# Substitutions in a minibinder against an MGMT family protein

The target is an MGMT family protein from the Bacteroidota/Chlorobiota group.

Target sequence: MENTGKQQGKSSPKFFREENFFDRVYELVGQIPFGMVSTYGSIAKALGAASSSRMVGYALTCAAGTDIPCHRVVNRFGALTGRLHFGNPNLMRQLLEAEGITFRPDGTVDMEKHLYDFLKAKKLPR

Starting binder sequence: DYSILEFLEFAASQYVRARRRGVNYTDEEMRDIFSFPMNIDGPIPEEEAERNYEEYLRIIEELEQ

Predicted complex (target, then binder):
């Protein structure tokens, strides 16, 4: 079926609102509770786009300096690969430690303690 | 699969759209926005990173024509 929204559009009716992906990422990140973390891959999976981890990372870079709790998103190993976008390279870890998050000796988050499960959140509409 | 190429096309499109809306990135900002997602699971080999960045720039040029 050809695109349903715009006959003059190239083939991108789901792109008529260019920031829809970004807004969905930010909404999910905003649901991560204080003291917990999630991963770029888990967010991508929750969006129905499991291969989009890098696009999630891109979206979070664009949220630097906003109220979005980007510090709560780490890579699949629990590493703070996004720390350089916080201005001070120690800030991301400091924010997480202030929330009670603990780290393994290699500097990664203790994921067994702090990993947030979006599937539970999706079942409880608020 | 082709997840890297999909990312390069996504990132190039977002950069061009931002530029058309009057957002001007410095060269360092442009590299930073690209490099973090490329290295999301840790550093990739330098030669591969350079190839991906050159392709990203090439796609930007195509979109700006």
């Amino acid at each position: 079926m050809e695109n349903t929204g715009k006959q003059q559009g190239k083939s991108s009716p789901k792109f008529f609102r260019e920031e829809n992906f970004f807004d969905r990422v930010y909404e999910l990140v905003g649901q991560i509770p204080f003291g917990m973390v999630s991963t770029y891959g888990s967010i991508a999976k929750a969006l129905g786009a499991a291969s989009s981890s890098r696009m999630v990372g891109y979206a979070l870079t664009c949220a630097a300096g906003t109220d979005i709790p980007c510090h709560r998103v780490v890579n699949r190993f629990g590493a703070l690969t996004g720390r350089l976008h916080f201005g001070n390279p120690n800030l991301m870890r400091q924010l997480l430690e202030a929330e009670g998050i603990t780290f393994r000796p290699d500097g990664t988050v203790d994921m067994e303690k702090h990993l947030y499960d979006f599937l539970k959140a999706k079942k409880l509409p608020r | 699969d082709y997840s890297i190429l999909e990312f390069l096309e996504f990132a190039a499109s977002q950069y061009v759209r931002a530029r058309r809306r009057g957002v001007n990135y410095t060269d360092e900002e442009m590299r930073d926005i690209f490099s973090f997602p490329m290295n999301i699971d840790g550093p990739i080999p330098e030669e591969e990173a350079e190839r991906n960045y050159e392709e990203y720039l090439r796609i930007i040029e195509e979109l700006e024509q």

All structures and binding changes here are computed predictions, not measurements.

## Valine in place of Ile40

Binder Ile40 sits in a loop, resting against target Tyr40 and Arg54 while its backbone hydrogen-bonds to Asn75 and Thr81. In the valine mutant, predicted recognition of the target is far poorer.

No reliable bound arrangement emerges. Valine is only one carbon smaller, so the starting interface may have little packing to spare.

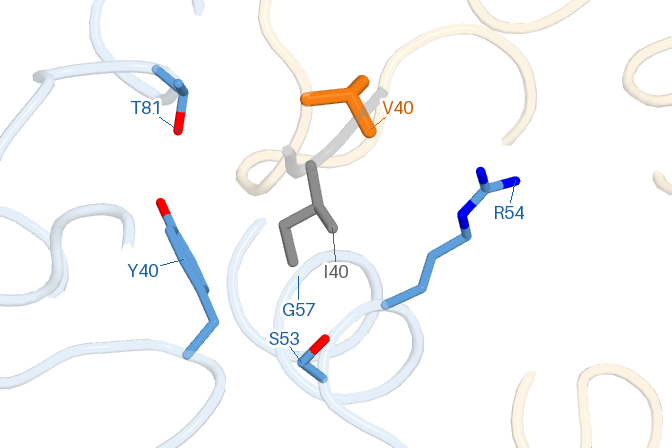
Valine (orange) in place of Ile40 (gray), with target Tyr40, Arg54 and Thr81 among the residues in blue. Only one of the repeated predictions is pictured each time, with dashes for its possible hydrogen bonds; a bond that most other predictions lack is treated as absent in the text.

## Serine, isoleucine and glycine in place of Gln14, Val23 and Pro37

Gln14, on the binder's first helix, touches target Phe22 and Tyr58, while loop residue Val23 has no regular partner. Pro37, on its second helix, meets target Arg54 and Tyr58. For this mutant, computed affinity declines.

Ile23 reaches target Phe16, but Ser14 loses Phe22 and Gly37 only grazes Arg54. Lost packing is a plausible cause, though the three effects cannot be separated.

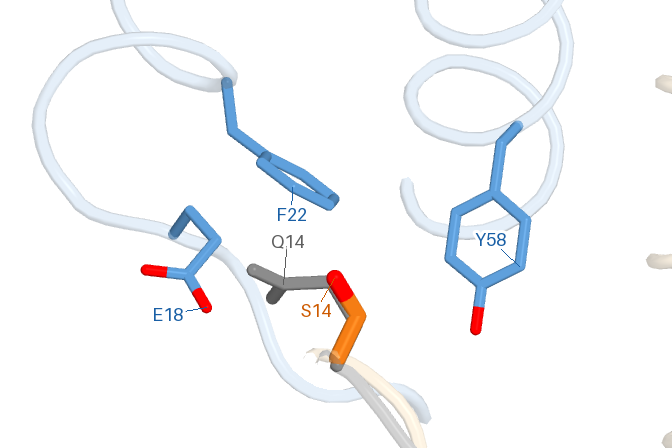
Serine in place of Gln14, with target Glu18, Phe22 and Tyr58.

## Lysine, glutamine and valine in place of Arg17, Ile33 and Ile60

Of these binder residues, one from each helix, only Ile33 consistently touches the target, at Tyr58. With all three replaced, the binder is expected to bind less readily.

It docks differently, and Gln33 merely brushes target Tyr58 and Cys62. Weaker contact there may matter, although the other substitutions could contribute.

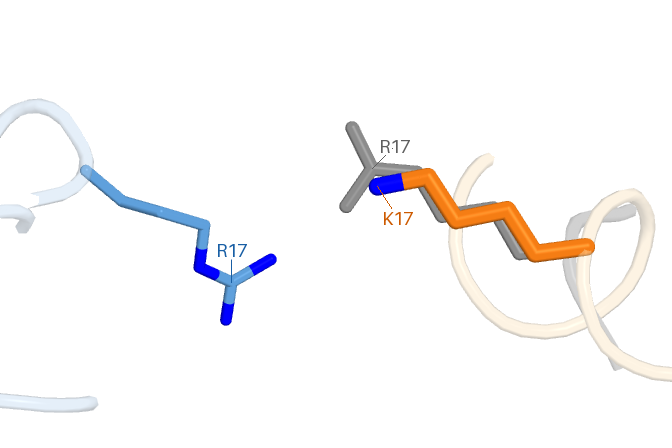
Lysine in place of Arg17, with the target's own Arg17 and the parent overlaid on the new pose.

## Aspartate in place of Met38

Met38, on the binder's second helix, makes only glancing contact with target Arg54. The predicted effect of aspartate on binding is strongly unfavorable.

An acid near an arginine might look attractive, yet no convincing complex forms. The slight original contact does not explain so large a loss; aspartate's poor fit in helices may play a part.

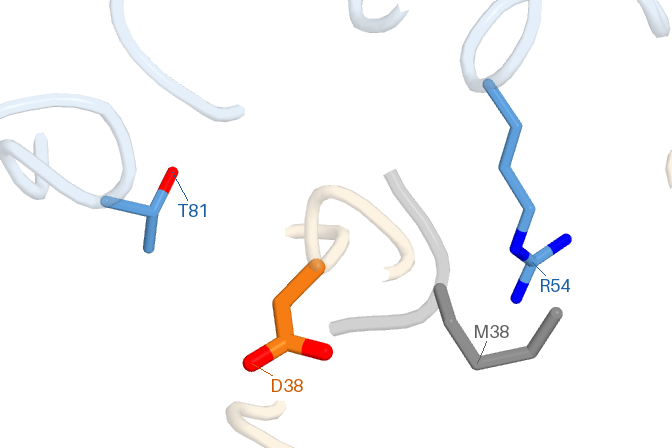
Aspartate in place of Met38, overlaid on the parent's pose beside target Arg54 and Thr81.

## Asparagine in place of Asp41

Binder loop residue Asp41 lies against target Arg76 and forms a salt bridge with it. In the asparagine mutant, modelled recognition is poorer.

Asn41 only skims target Ser53, Asn75, Arg76 and Phe77. Asparagine keeps aspartate's size but drops its charge, so the missing salt bridge is the likely cause.

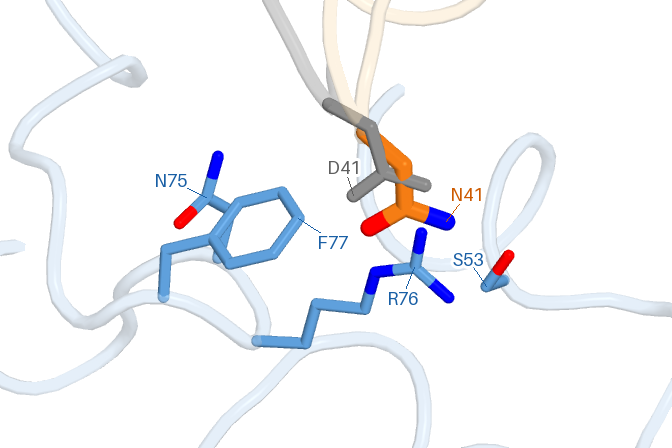
Asparagine in place of Asp41, with target Ser53, Asn75, Arg76 and Phe77.

## Tryptophan in place of Ile4

Ile4, early in the binder's first helix, leans on target Arg54. For the tryptophan mutant, predicted affinity falls.

Trp4 still meets that arginine, but binder Phe7 loses target Met55, and binder Pro37 loses its backbone hydrogen bond to Arg54. The bulky ring seems to disturb nearby contacts without adding any.

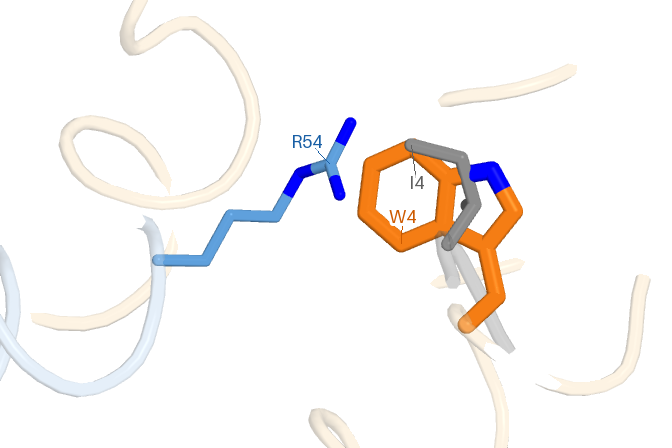
Tryptophan in place of Ile4, beside target Arg54.

## Methionine in place of Phe10

Phe10, on the binder's first helix, nestles among target Phe21, Phe22, Met55 and Tyr58. Carrying methionine, the binder is predicted to bind far less readily.

Met10 keeps target Met55 and picks up Glu18, but loses all three aromatic partners. A flexible chain apparently cannot replace the ring, and new contacts between the binder's N-terminus and target Ser51 and Ser52 do not compensate.

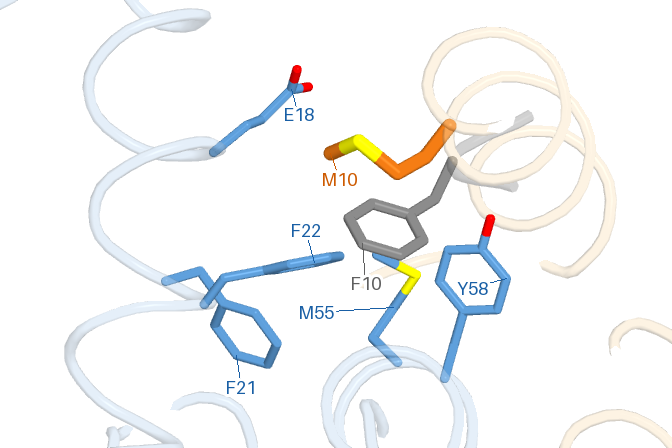
Methionine in place of Phe10, with target Glu18, Phe21, Phe22, Met55 and Tyr58.

## Phenylalanine in place of Gln14

Binder Gln14 borders the same aromatic patch, touching target Phe22 and Tyr58. The computed effect of phenylalanine on binding is very unfavorable.

Phe14 keeps both partners and adds target Phe16, but the binder shifts and its Ala11 loses Tyr58. The ring is probably too large to let the helix seat well.

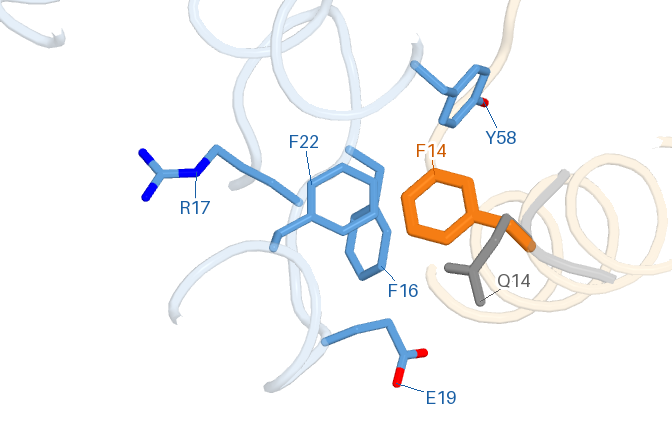
Phenylalanine in place of Gln14, with target Phe16, Phe22 and Tyr58 and the parent overlaid on the new pose.

## Alanine in place of Pro37

Binder Pro37 contacts target Arg54 and Tyr58, with a backbone hydrogen bond to the arginine. In the alanine mutant, predicted recognition is better, and this becomes the parent sequence.

Ala37 touches both only lightly, but binder Met38 now lies against Arg54 and takes over the backbone hydrogen bond, while binder Phe36 gains target Thr61. Removing proline's constraint probably lets these neighbors settle more closely.

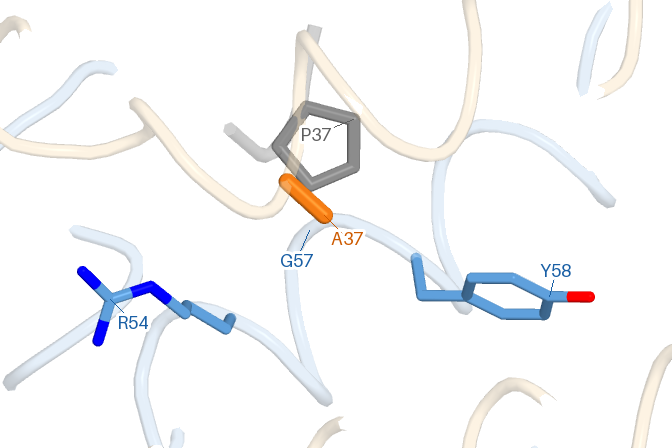
Alanine in place of Pro37, with target Arg54, Gly57 and Tyr58.

## Methionine, tryptophan and glutamate in place of Glu9, Tyr15 and Asp41

In the new parent sequence, first-helix Glu9 has no lasting contact and Tyr15 grazes target Tyr58. Asp41 touches target Arg76 and hydrogen-bonds to its backbone. For this mutant, modelled affinity declines.

Met9 and Trp15 find no stable partners. Glu41 keeps its contacts and adds a salt bridge to Arg76, but binder Ile40 loses its backbone bond to target Asn75. The longer acid may displace the loop, though its effect is not isolated.

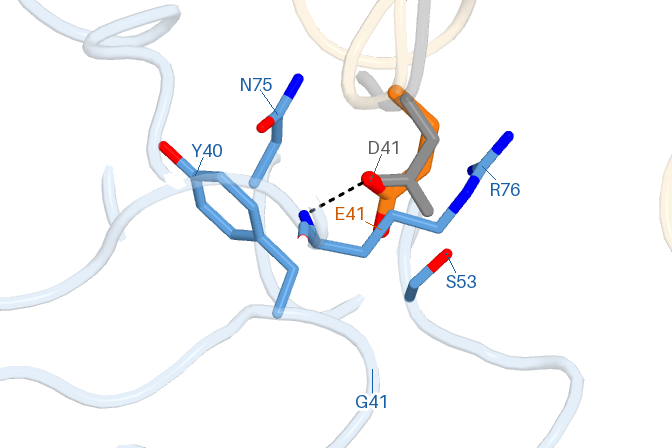
Glutamate in place of Asp41, with target Tyr40, Asn75 and Arg76.

## Glycine in place of Asp41

This substitution removes the binder side chain that holds target Arg76. The binder is now expected to bind much less readily.

Gly41 has only a faint contact with target Arg54, and the bond from binder Ile40 to target Asn75 disappears too. The loop likely suffers from both a lost anchor and added flexibility.

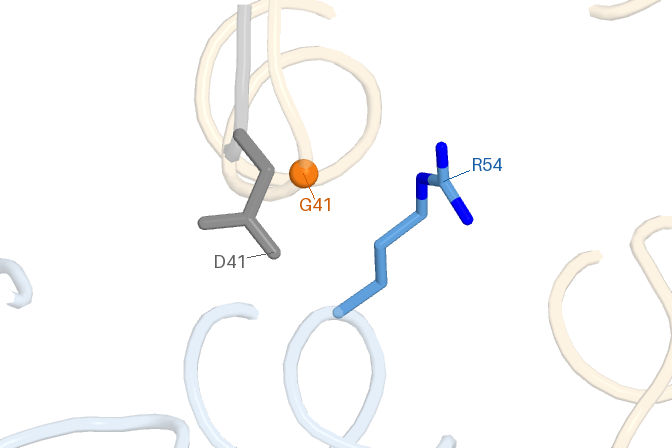
Glycine in place of Asp41, with target Arg54 and the parent overlaid on the new pose.

## Glycine in place of Ala37

Binder Ala37 sits lightly against target Arg54 and Tyr58. The predicted effect of glycine on binding is strongly unfavorable.

Gly37 loses Tyr58, and binder Met38 no longer rests on Arg54. Binder Asp41 trades its hydrogen bond to target Arg76 for a salt bridge. Alanine's advantage thus seems to include supporting the helix, which glycine does poorly.

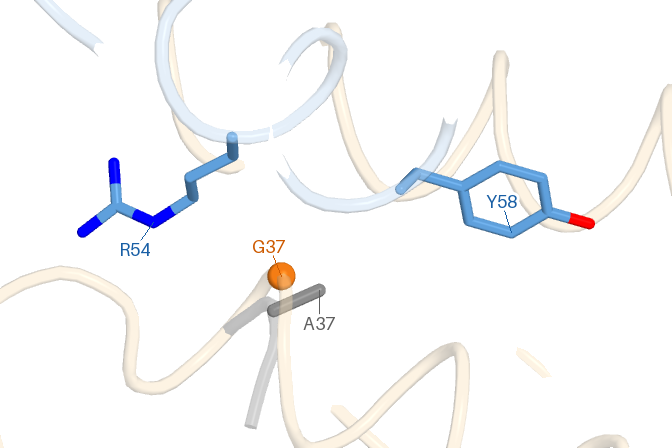
Glycine in place of Ala37, with target Arg54 and Tyr58.

## Tyrosine, serine and lysine in place of Phe7, Gln14 and Arg17

Along the binder's first helix, Phe7 touches target Arg54, Met55 and Tyr58, Gln14 meets Phe22 and Tyr58, and Arg17 has no settled partner. In this mutant, computed recognition is far poorer.

Tyr7 and Ser14 keep those contacts and Lys17 gains a salt bridge to target Glu19, although binder Met38 loses its packing against Arg54. The contacts hardly explain the size of the drop; burying tyrosine's hydroxyl is one possible cost.

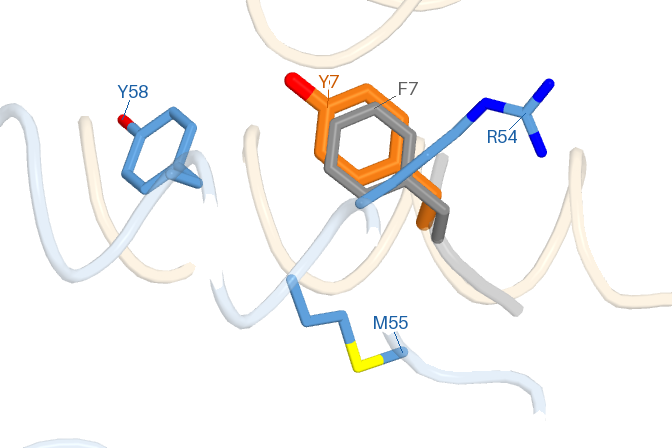
Tyrosine in place of Phe7, with target Arg54, Met55 and Tyr58.

## Threonine in place of Phe36

Phe36, on the binder's second helix, fits among target Tyr40, Gly57, Thr61, Thr81, Gly82 and His85. For the threonine mutant, predicted affinity drops.

Thr36 retains only His85, and the binder moves. The target's glycines probably leave room for a broad ring that threonine is too small to fill.

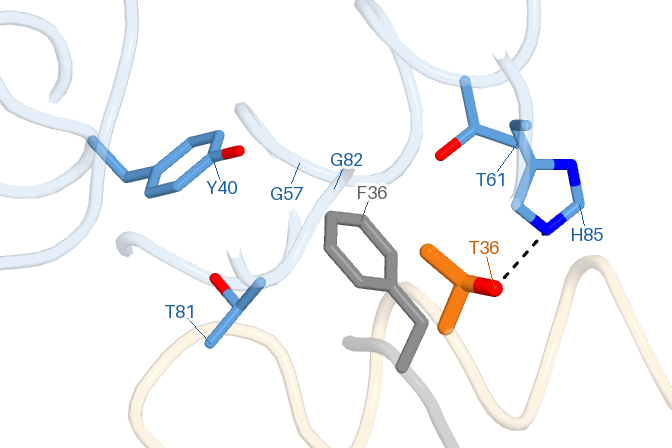
Threonine in place of Phe36, with target Tyr40, Gly57, Thr61, Thr81, Gly82 and His85.

## Alanine, serine and lysine in place of Ser3, Gln14 and Ile33

Binder Ser3, in the first helix, brushes target Ser52 and Arg54. Binder Gln14 touches target Phe22 and shares Tyr58 with binder Ile33. With these substitutions, the binder is predicted to bind more readily, and all three join Ala37 in the parent sequence.

Ala3 grazes target Ser51, and Ser14 keeps both aromatic partners. Lys33 retains Tyr58 and also reaches target Thr61, hydrogen-bonding to its backbone. The binder shifts, and its Ala37 settles onto Tyr58. Lysine's nonpolar stem and charged tip may suit this spot, but no single substitution can take the credit.

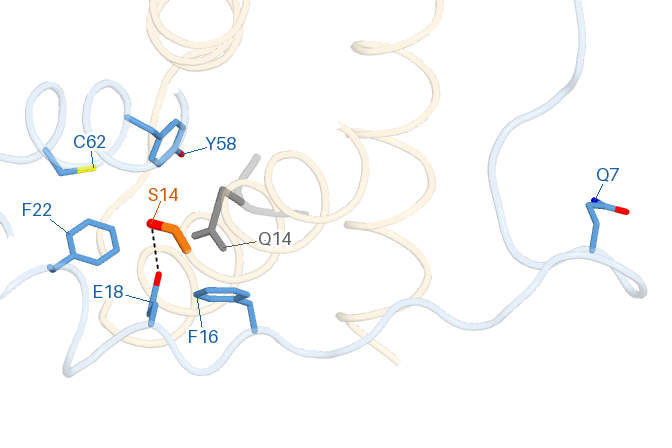
Serine in place of Gln14, with target Phe16, Phe22 and Tyr58.

## Lysine, glycine and alanine in place of Arg17, Ala37 and Met38

Binder Arg17 now touches target Phe15, hydrogen-bonds to the Phe16 backbone and forms a salt bridge with Glu18. Binder Ala37 and Met38 rest on target Tyr58 and Arg54, respectively. The modelled effect of replacing all three is very unfavorable for binding.

No dependable docking results. Weakening both helices' contacts at once may be more than the interface tolerates.

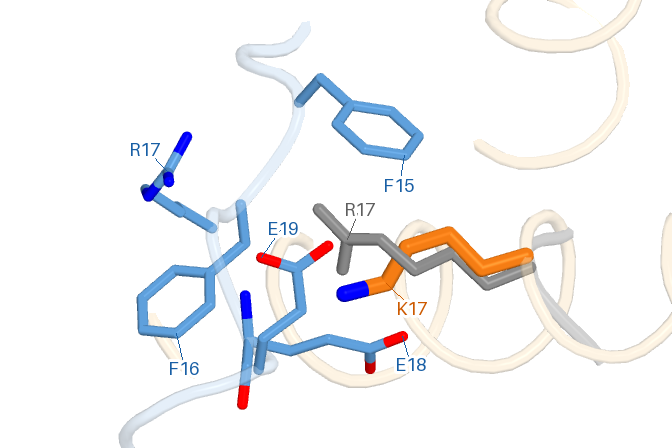
Lysine in place of Arg17, overlaid on the parent's pose near target Phe15, Phe16 and Glu18.

## Glycine in place of Ala37, alongside Ala3, Ser14 and Lys33

Here the binder loses only the methyl group lying against target Tyr58. In this mutant, predicted recognition is poorer.

Gly37 scarcely reaches target Arg54 and Tyr58, and binder Met38 again loses its packing on the arginine. The penalty is smaller than in the earlier parent sequence, but again suggests that alanine steadies this stretch.

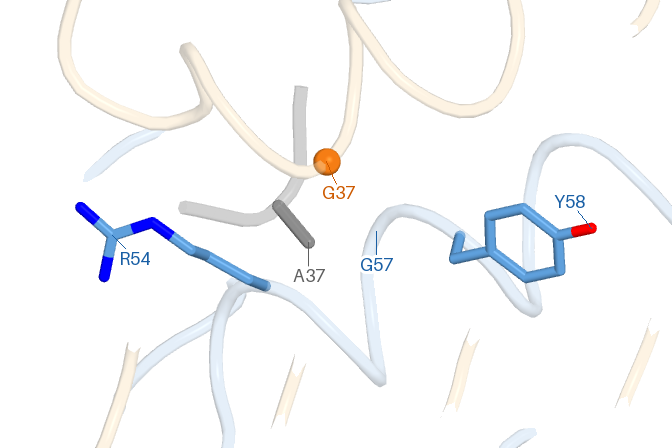
Glycine in place of Ala37, with target Arg54, Gly57 and Tyr58.

## Valine in place of Ile40, alongside Ala3, Ser14, Lys33 and Ala37

Binder Ile40 still contacts target Tyr40 and Arg54, with a backbone hydrogen bond to Asn75. For the valine mutant, computed affinity holds about steady, and the parent sequence keeps isoleucine.

Val40 lacks that bond but touches target Tyr40, Ser53 and Arg54. The same substitution is very costly in the starting design, so contacts gained elsewhere probably cushion it here.

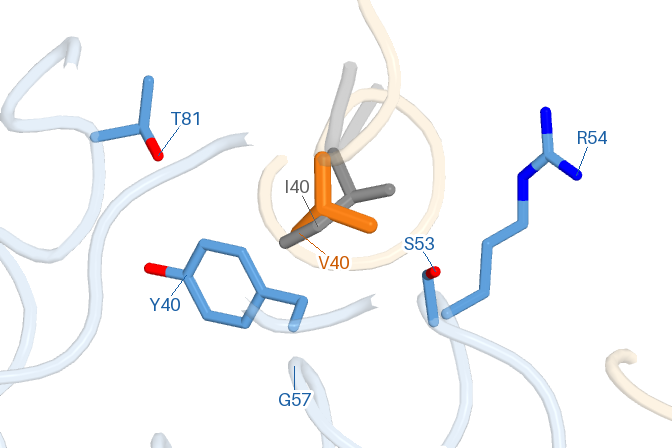
Valine in place of Ile40, with target Tyr40, Ser53 and Arg54.

## The final design and what the target wants

The best design has alanine in place of Ser3, serine in place of Gln14, lysine in place of Ile33 and alanine in place of Pro37. Its predicted binding is far better than the starting design's, and its interface is modelled with confidence.

Final sequence: DYAILEFLEFAASSYVRARRRGVNYTDEEMRDKFSFAMNIDGPIPEEEAERNYEEYLRIIEELEQ

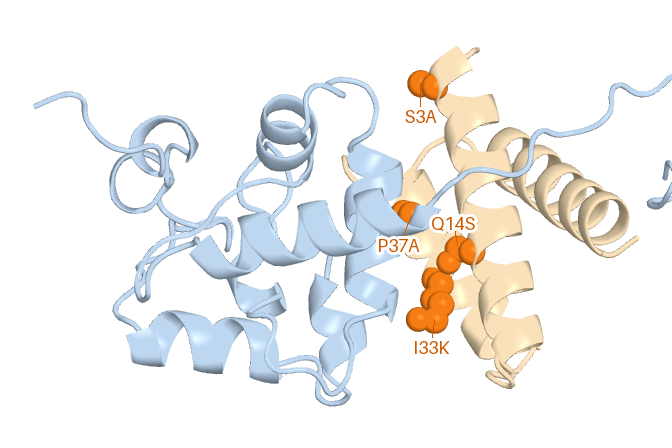
The final complex, with the target pale blue, the binder pale orange and the substituted side chains as orange spheres.

The predictions favor a nonpolar binder face around target Arg54, Met55 and Tyr58. On the first helix, that means phenylalanine at 10 for the aromatic patch, probably phenylalanine at 7, and no bulky ring at 4 or 14. In the final model, binder Ser13, Arg17 and the third helix extend the interface to the target loop carrying Pro13, Phe15 and Phe16.

On the binder's second helix, they favor a large ring at 36, alanine over proline or glycine at 37, and methionine over aspartate at 38. Lysine at 33 spans target Tyr58 and Thr61, though its benefit appears only in combination.

In the following binder loop, they favor a branched nonpolar residue at 40, with isoleucine the safer choice, and aspartate at 41 facing target Arg76. Asparagine and especially glycine are best avoided at 41.